Scientist: How does a nanobody hold a site where greasy helices lie beside loops carrying both acids and arginines? That is the problem posed by this phosphoenolpyruvate synthase regulatory protein from Gammaproteobacteria.

The target sequence is: MVSSCVDSGLSIILAESGGLMLDVFAPFIEPLERELAVNRHSRVGQAHGMVDFETYHRRINAMNFALTHDDGIAINYDDADVILVAVSRAGKTPTCIYLALHYGVRAANYPLTDEDLEQDRLPPRLRPYRKKLFGLTIDPDRLQQIRQERRPNSRYANLETCRREVAAAETMFRMERIPTLSTTHTSIEEISSKVLGTLGLQREMY

The starting nanobody is: QVQLQESGGGLVQPGGSLRLSCAASGTTYSIFLMGWYRQAPGKERELVASIMPGWPNLYAESVEGRFTISRDNVKNTLYLQMNSLKPEDTAMYYCRDILDDSWGQGTQVTVSS

Structure prediction before any mutation:
């Protein structure tokens, strides 16, 4: 029985494994597709249809934004509503996708590198965007489990490496006064809600 | 662990076509959100196209109308059909399982006379 066991840190692990991500996000895909079919016919609820089109475009734009600003690839965060900052495998990408699909929020993802973590200060690329930052952290033992599954027996998945990275990231967030939340025992829905509330990003869910 | 292998790159003249393939192996998990990325020399890597079940395919503005992303679920293979190629499309092309954060090694596409 998967549904009762996946609503916490296990959901984050399954999402990052890729193989069961469909189970976590599938409920959002079908309802949105039905809404698109209604809007395309433009017969049912003309006023509702206008709201549906704006919501659809907002979600499409947010999803495109999340995908183009994932994994530190982007260099410009001017259009971001929020920038999630964390070590690799702490839940940034699934959270950005959830925010885009569910709330139409443009979320960027910045993975802290080894170089970033050595400095204890915000990476220069992020400093202009301090008010948009939200840190994600995770129990180092849980991080090690996730990374070991991905790259077994690597330095990347070494427990001491995970502990150092998490400690360094948490120090940076504290020193820079970045709002932070642990993903270890927090569902993606709860993480997203905290991000929205903390940064004042109230979007109508549809 | 998911292993991704690109193929289909090469040298092509402007206006030509190439079809890139990305074979996924090494896992029993279903692949859900996939993308093609490219990196030209001296530039940052950029998203070219993405595909997710039940969602519209997304394309970079610079390739819209010319490139098509698709997937064969039986072969567990991702494709990028590239038509009307331009010198600006010259880059190393990578496939990625986005939620798994797995990358292929890349395949070079060079568009020149």
């Amino acid at each position: 029985m998967v549904s009762s066991c996946v609503d916490s840190g296990l959901s984050i692990i399954l999402a990052e494994s890729g193989g069961l991500m469909l189970d976590v996000f599938a409920p959002f895909i079908e309802p949105l597709e039905r809404e698109l079919a209604v809007n395309r016919h433009s017969r049912v609820g003309q006023a509702h249809g206008m709201v549906d089109f704006e919501t659809y475009h907002r979600r499409i734009n947010a999803m495109n934004f999340a995908l183009t600003h994932d994994d530190g690839i982007a260099i410009n965060y001017d259009d971001a509503d929020v920038i999630l900052v964390a070590v690799s495998r702490a839940g940034k990408t699934p959270t950005c996708i959830y925010l885009a699909l569910h709330y139409g929020v443009r979320a960027a993802n910045y993975p802290l590198t080894d170089e970033d973590l050595e400095q204890d200060r915000l990476p220069p690329r992020l400093r202009p965007y301090r008010k948009k930052l939200f840190g994600l952290t995770i129990d180092p033992d849980r991080l090690q489990q996730i990374r070991q599954e991905r790259r077994p027996n690597s330095r990347y998945a070494n427990l001491e490496t995970c502990r150092r990275e998490v400690a360094a990231a948490e120090t940076m967030f504290r020193m820079e006064r970045i709002p932070t939340l642990s993903t270890t025992h927090t569902s993606i829905e709860e993480i997203s809600s905290k991000v929205l509330g903390t940064l004042g990003l109230q979007r109508e869910m549809y | 662990q998911v292993q991704l292998q690109e193929s289909g790159g090469g040298l092509v003249q402007p206006g030509g076509s190439l079809r890139l393939s990305c074979a996924a192996s090494g896992t029993t998990y279903s692949i859900f959100l996939m993308g093609w990325y490219r990196q030209a020399p001296g530039k940052e890597r950029e998203l070219v196209a993405s595909i997710m079940p039940g969602w519209p395919n997304l394309y970079a503005e610079s390739v819209e109308g010319r490139f098509t992303i698709s997937r064969d679920n039986v072969k567990n293979t991702l494709y990028l059909q590239m038509n009307s190629l331009k010198p600006e499309d010259t880059a190393m092309y990578y496939c990625r399982d986005i939620l798994d954060d797995s990358w292929g090694q890349g395949t070079q596409v060079t568009v020149s006379s």

Colleague: It has to cover the nonpolar surface while accommodating the charges. Every structure and outcome here is computed, with no experimental measurement behind it. Numbering runs sequentially along each chain, without an antibody scheme. Initially, binder Phe32, Leu33, Met52, Trp55 and Leu99 cover hydrophobic target residues, while binder Arg96 pairs with target Asp70 and binder Asp100 with target Arg150.

Scientist: What does p.Asp100Leu do in CDR3?

Colleague: Predicted binding is essentially unchanged, so the parent sequence stays. Leucine gives up the salt bridge to target Arg150, but touches target Glu16 and keeps the backbone hydrogen bonds to Arg89 and Arg150. In this pose, the charge appears dispensable.

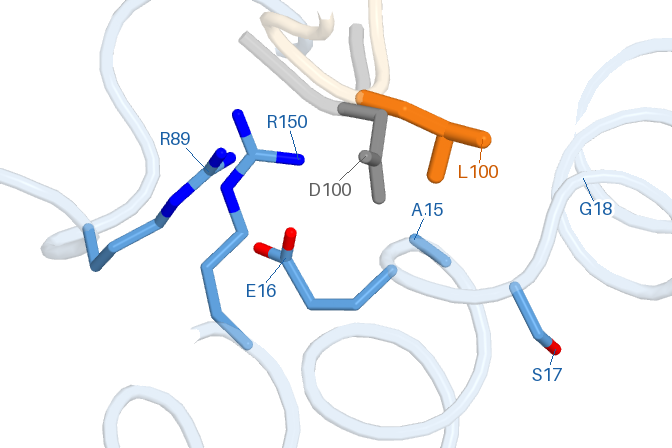
p.Asp100Leu near target Glu16, Arg89 and Arg150, with the old side chain gray, the new one orange and target residues blue. In every panel, a dashed line is a polar contact in that particular model; the text goes by what most predictions agree on, which may be fewer bonds.

Scientist: And p.Leu33Asp in CDR1, p.Met52Arg in CDR2 and p.Asp100Glu together?

Colleague: Predicted affinity falls sharply, and the variant is dropped. No reliable pose emerges. Binder Leu33 and Met52 normally share target Met63, also reaching Leu67, Ile97 and Leu101 between them. Burying charges there is plausibly costly, though no mutation is tested alone.

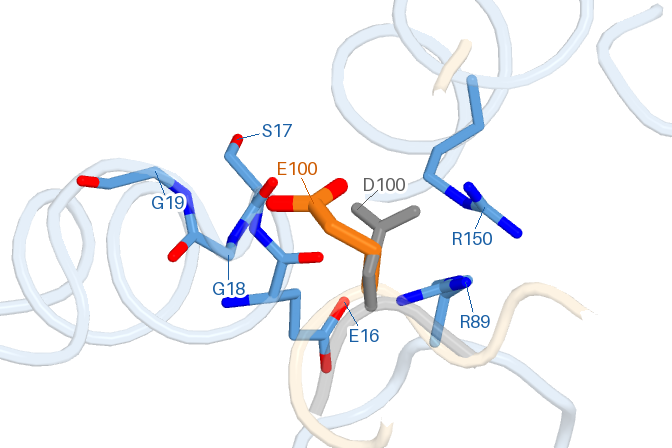
p.Asp100Glu near target Arg89 and Arg150, with the variant laid onto the earlier pose.

Scientist: What about p.Leu33Ile, p.Asp100Glu and p.Ser102Arg?

Colleague: That variant scores about level with the parent sequence, which is retained. Binder Ile33 keeps only target Ile97, and Glu100 keeps the backbone bonds without the salt bridge. Binder Arg102 pairs with target Glu149 but sits near the like charge of Arg150. Gains and losses may cancel.

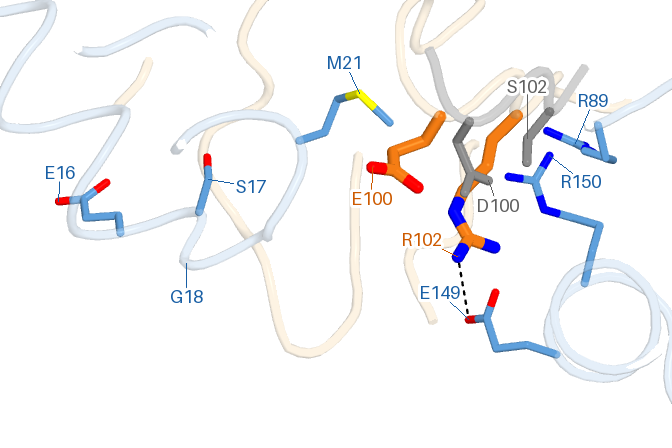
p.Asp100Glu and p.Ser102Arg near target Arg89, Glu149 and Arg150.

Scientist: Suppose we combine p.Leu33Phe, p.Ser50Leu and p.Ile98Thr?

Colleague: The combination is computed to be strongly unfavorable and is discarded. In the parent sequence all three positions face target Leu67, although Ser50 only grazes it. Added bulk and a more polar residue 98 could spoil that fit, but the variant's pose is too uncertain to tell.

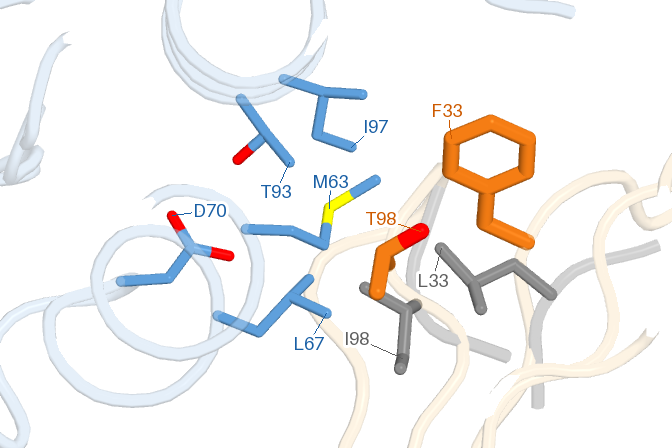
p.Leu33Phe and p.Ile98Thr near target Met63, Leu67 and Ile97.

Scientist: How does p.Gly54Ser in CDR2 fare?

Colleague: Predicted binding stays about the same, and glycine remains. It only brushes target Glu33, and serine finds no lasting partner, so little seems to be at stake.

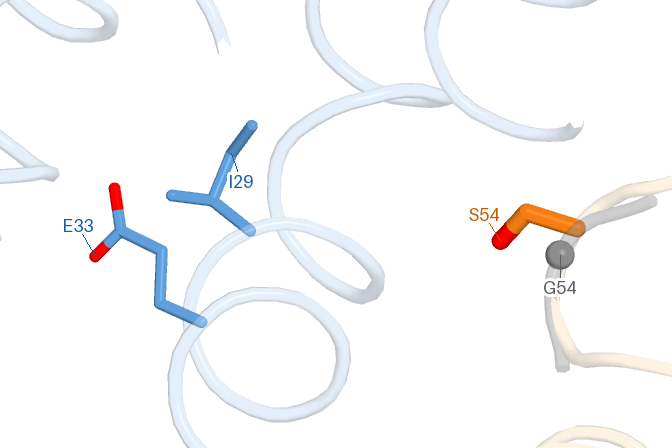
p.Gly54Ser near target Ile29 and Glu33.

Scientist: And next door, p.Trp55Phe?

Colleague: Predicted affinity rises, making this the parent sequence. Phenylalanine keeps target Ile60, Met63 and Leu101 while releasing Leu32 and Arg59, and binder Leu33 loses target Leu67. The smaller ring may sit more comfortably in this pose, but the lost contacts alone do not explain a gain.

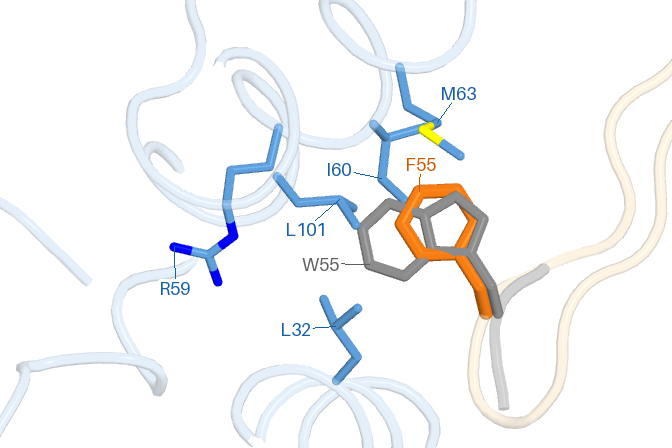
p.Trp55Phe among target Leu32, Arg59, Ile60, Met63 and Leu101.

Scientist: What follows from p.Leu33Thr, p.Pro53Gly and p.Leu99Tyr?

Colleague: They are predicted to impair binding severely and are not kept. The complex has no dependable pose. Binder Leu33 lies against target Met63 and Ile97 in the parent sequence, and Leu99 against Met21, Phe25, Pro94 and Ile97. Threonine offers less nonpolar surface, tyrosine needs more room, and glycine may loosen CDR2, so any could contribute.

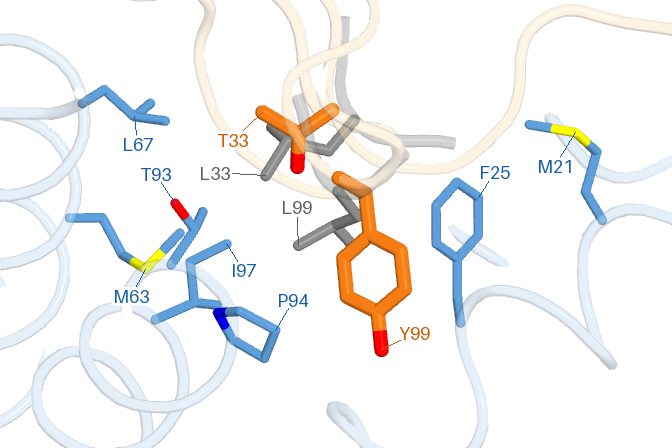
p.Leu99Tyr and p.Leu33Thr near target Met21, Phe25, Met63 and Ile97.

Scientist: And p.Leu33Phe with p.Ile98Lys and p.Asp100Gln?

Colleague: This scores far below the parent sequence, which stands. Again the pose is unresolved. Lysine puts a charge where binder Ile98 meets target Leu67, and glutamine cannot form the salt bridge to target Arg150. Both Phe33 variants also replace Ile98, so their effects cannot be separated.

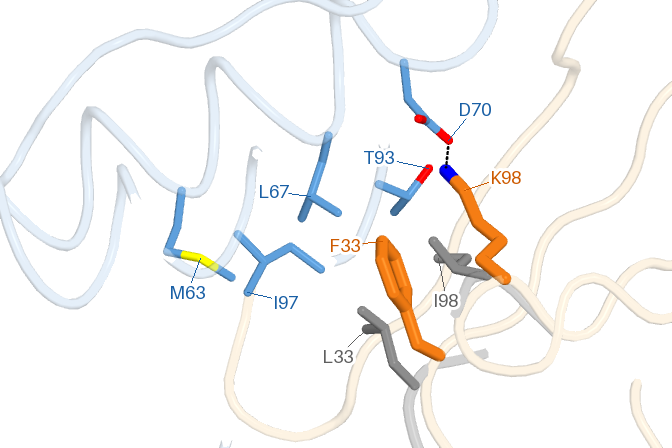
p.Leu33Phe and p.Ile98Lys near target Met63, Leu67 and Asp70.

Scientist: What happens with p.Thr28Ile, p.Pro53Ser and p.Asp101Arg?

Colleague: Predicted binding is improved, and all three are carried forward. Binder Asp101 pairs with target Arg89 in the parent sequence but lies near the like-charged Asp71. Arginine reverses this, bridging to Asp71 and hydrogen bonding to target Ser88, despite Arg89 being close. The pose shifts, with binder Leu33 trading target Ile97 for Leu67, and framework Tyr37 bonding to Leu67's backbone. Arg101 is a tempting explanation, since binder positions 28 and 53 make no stable contact, but they could shape the loops.

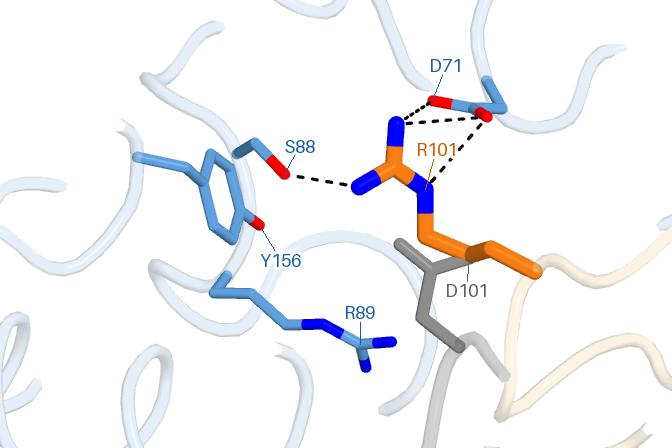
p.Asp101Arg near target Asp71, Ser88, Arg89 and Tyr156.

Scientist: How about p.Ile31Asn, p.Phe55Trp and p.Pro56Leu?

Colleague: Together they are computed to be favorable, giving a new parent sequence. The pose moves again. Binder residue 55 leaves target Ile60, Met63 and Leu101 for Pro27 and Phe28, while residue 56 exchanges target Tyr56 for Val6 and Ile60. Binder Asn31, like the isoleucine, has no persistent contact. Tryptophan now meets a different surface, which may be why it is acceptable here although phenylalanine scores above it earlier.

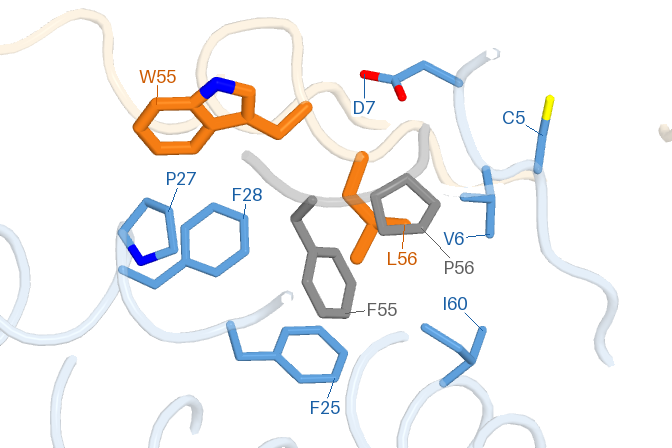
p.Phe55Trp and p.Pro56Leu near target Val6, Pro27, Phe28 and Ile60, with the old binder laid onto the new pose.

Scientist: What of p.Phe32Ile, p.Tyr59Glu and p.Arg101Leu?

Colleague: Predicted affinity falls, so they are left behind. Binder Ile32 loses the ring's contacts with target Phe28 and Pro31, and Glu59 merely skims target Asn64. Binder Leu101 rests on target Arg89 but cannot bond to Asp71 or Ser88. Both lost packing and lost polar bonds could matter.

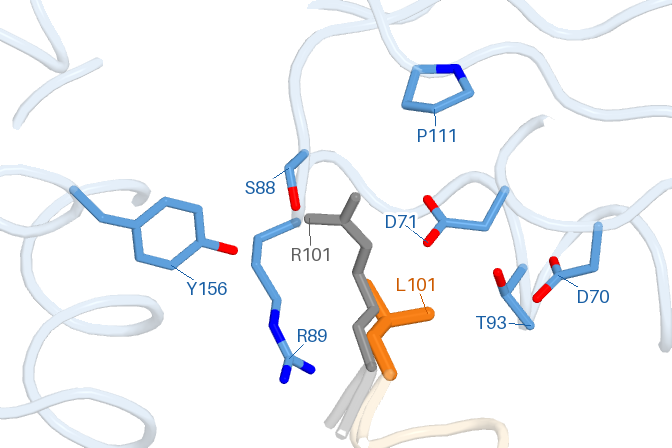
p.Arg101Leu near target Asp71, Ser88 and Arg89.

Scientist: And p.Tyr59Gln alone, at the end of CDR2?

Colleague: Predicted binding is reduced, and tyrosine stays. It hardly touches target Ser3 and Asn64, whereas Gln59 gains a backbone hydrogen bond to Asn64. Yet distant binder Tyr29 loses its hold on target Glu149 and Arg150. Tyr59 may therefore help indirectly, by supporting the binder's shape or orientation.

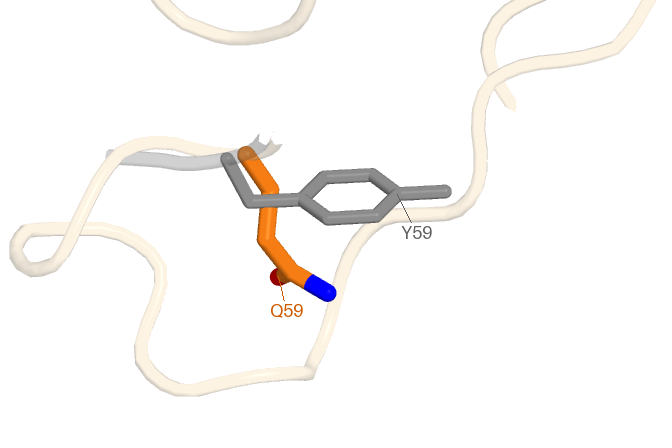
p.Tyr59Gln with the old binder laid onto the new pose and no target residue close enough to draw.

Scientist: What do p.Leu56Pro, p.Tyr59Ala and p.Arg96Gly do?

Colleague: They are computed to be highly unfavorable, and none is retained. Binder Pro56 keeps target Ile60 but loses Val6, Ala59 makes no regular contact, and Gly96 forfeits the salt bridges to target Asp70 and Asp71. The pose shifts, and binder Tyr29 and Tyr37 lose their hydrogen bonds. Leaving those acids without Arg96 probably contributes, though it is not isolated.

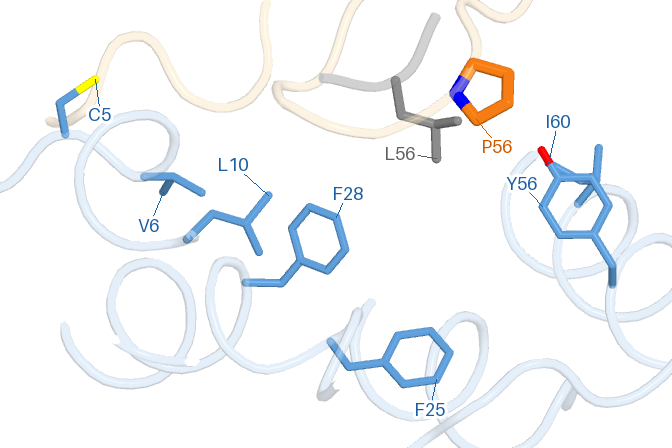
p.Leu56Pro near target Val6, Phe28, Tyr56 and Ile60.

Scientist: What does p.Asp100Gly do on this parent sequence?

Colleague: Predicted affinity drops steeply, so aspartate is kept. By now it forms salt bridges with target Arg150 and Arg151, and backbone hydrogen bonds with Arg89 and Arg151. Glycine scarcely reaches Arg89 and Arg150, and the pose shifts. Leucine is tolerated here in the starting pose, where the backbone bonds survive. Glycine's flexibility may disrupt such bonds, and the charge may matter more in the present pose.

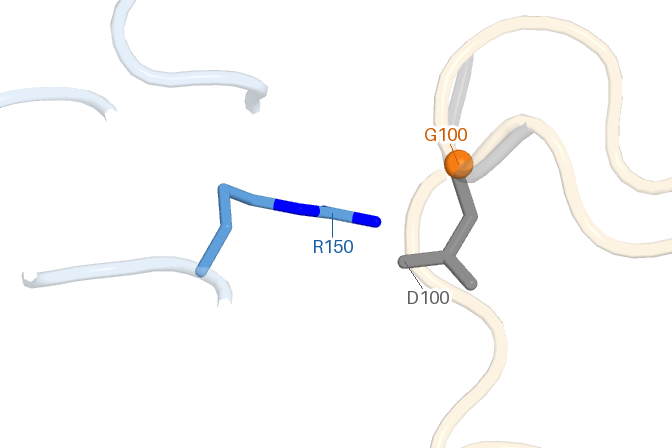
p.Asp100Gly near target Arg150, with the old binder laid onto the new pose.

Scientist: And p.Asp100Lys?

Colleague: It is predicted to impair binding greatly and is set aside. Lysine pairs with target Glu35 and has a backbone bond to Arg150, but the arginine salt bridges vanish. The pose changes, and binder Tyr29 loses target Glu149 and Arg150. The new ion pair apparently cannot repay the disruption.

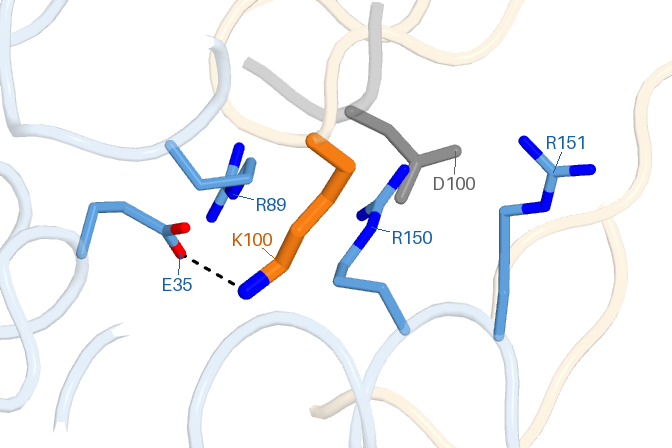
p.Asp100Lys near target Glu35, Arg89, Arg150 and Arg151.

Scientist: What about p.Met52Ser, p.Trp55Lys and p.Arg96Trp?

Colleague: The variant scores far below the parent sequence and is not adopted. No trustworthy pose is found. It replaces the binder's nonpolar cover over target Pro27, Phe28 and Met63 with polar side chains, and removes a positive partner for Asp70 and Asp71. Either mismatch could be responsible.

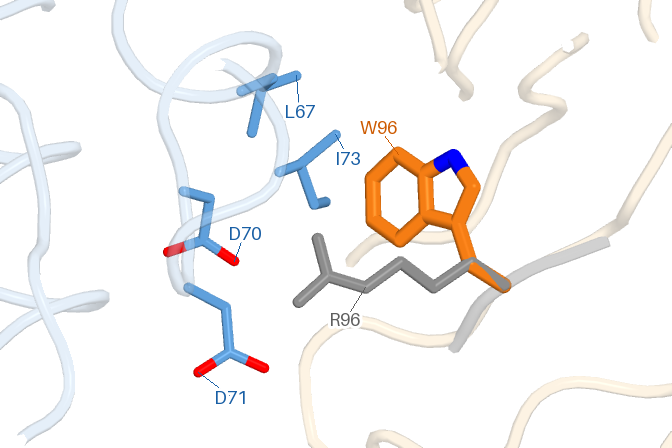
p.Arg96Trp near target Asp70 and Asp71, with the variant laid onto the earlier pose.

Scientist: Which design comes out best overall?

Colleague: The one carrying p.Thr28Ile, p.Ile31Asn, p.Pro53Ser, p.Pro56Leu and p.Asp101Arg, with position 55 back at tryptophan. Its predicted binding is greatly improved over the start, and its interface is modelled with confidence.

Its sequence is: QVQLQESGGGLVQPGGSLRLSCAASGTIYSNFLMGWYRQAPGKERELVASIMSGWLNLYAESVEGRFTISRDNVKNTLYLQMNSLKPEDTAMYYCRDILDRSWGQGTQVTVSS

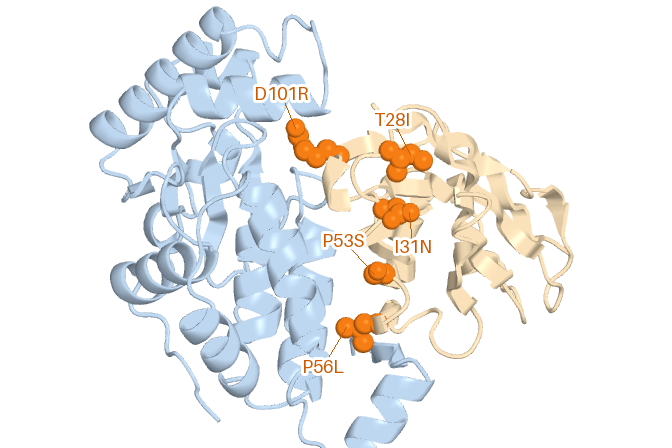
The final complex, with the target pale blue, the binder pale orange and side chains that differ from the start as orange spheres.

Scientist: So what does this target want from a binder?

Colleague: The predictions favor nonpolar side chains over its helices: binder Phe32, Met52 and Trp55 around target Phe28, Leu56 and Leu58 on target Ile60, and medium-sized aliphatics, Leu33 and Ile98, on target Leu67. At the loops they favor matched charges, with binder Arg96 and Arg101 facing target Asp70 and Asp71, and binder Asp100 facing target Arg150 and Arg151. Binder Tyr29 and Tyr37 add hydrogen bonds to the target's backbone, and Tyr59 is worth keeping despite its slight contact.

They disfavor glycine or lysine at binder position 100 in the final pose, and combinations that remove Arg96, put charge on the hydrophobic surface or add bulk around target Leu67. Because the pose can move, each preference needs rechecking when its neighbors change.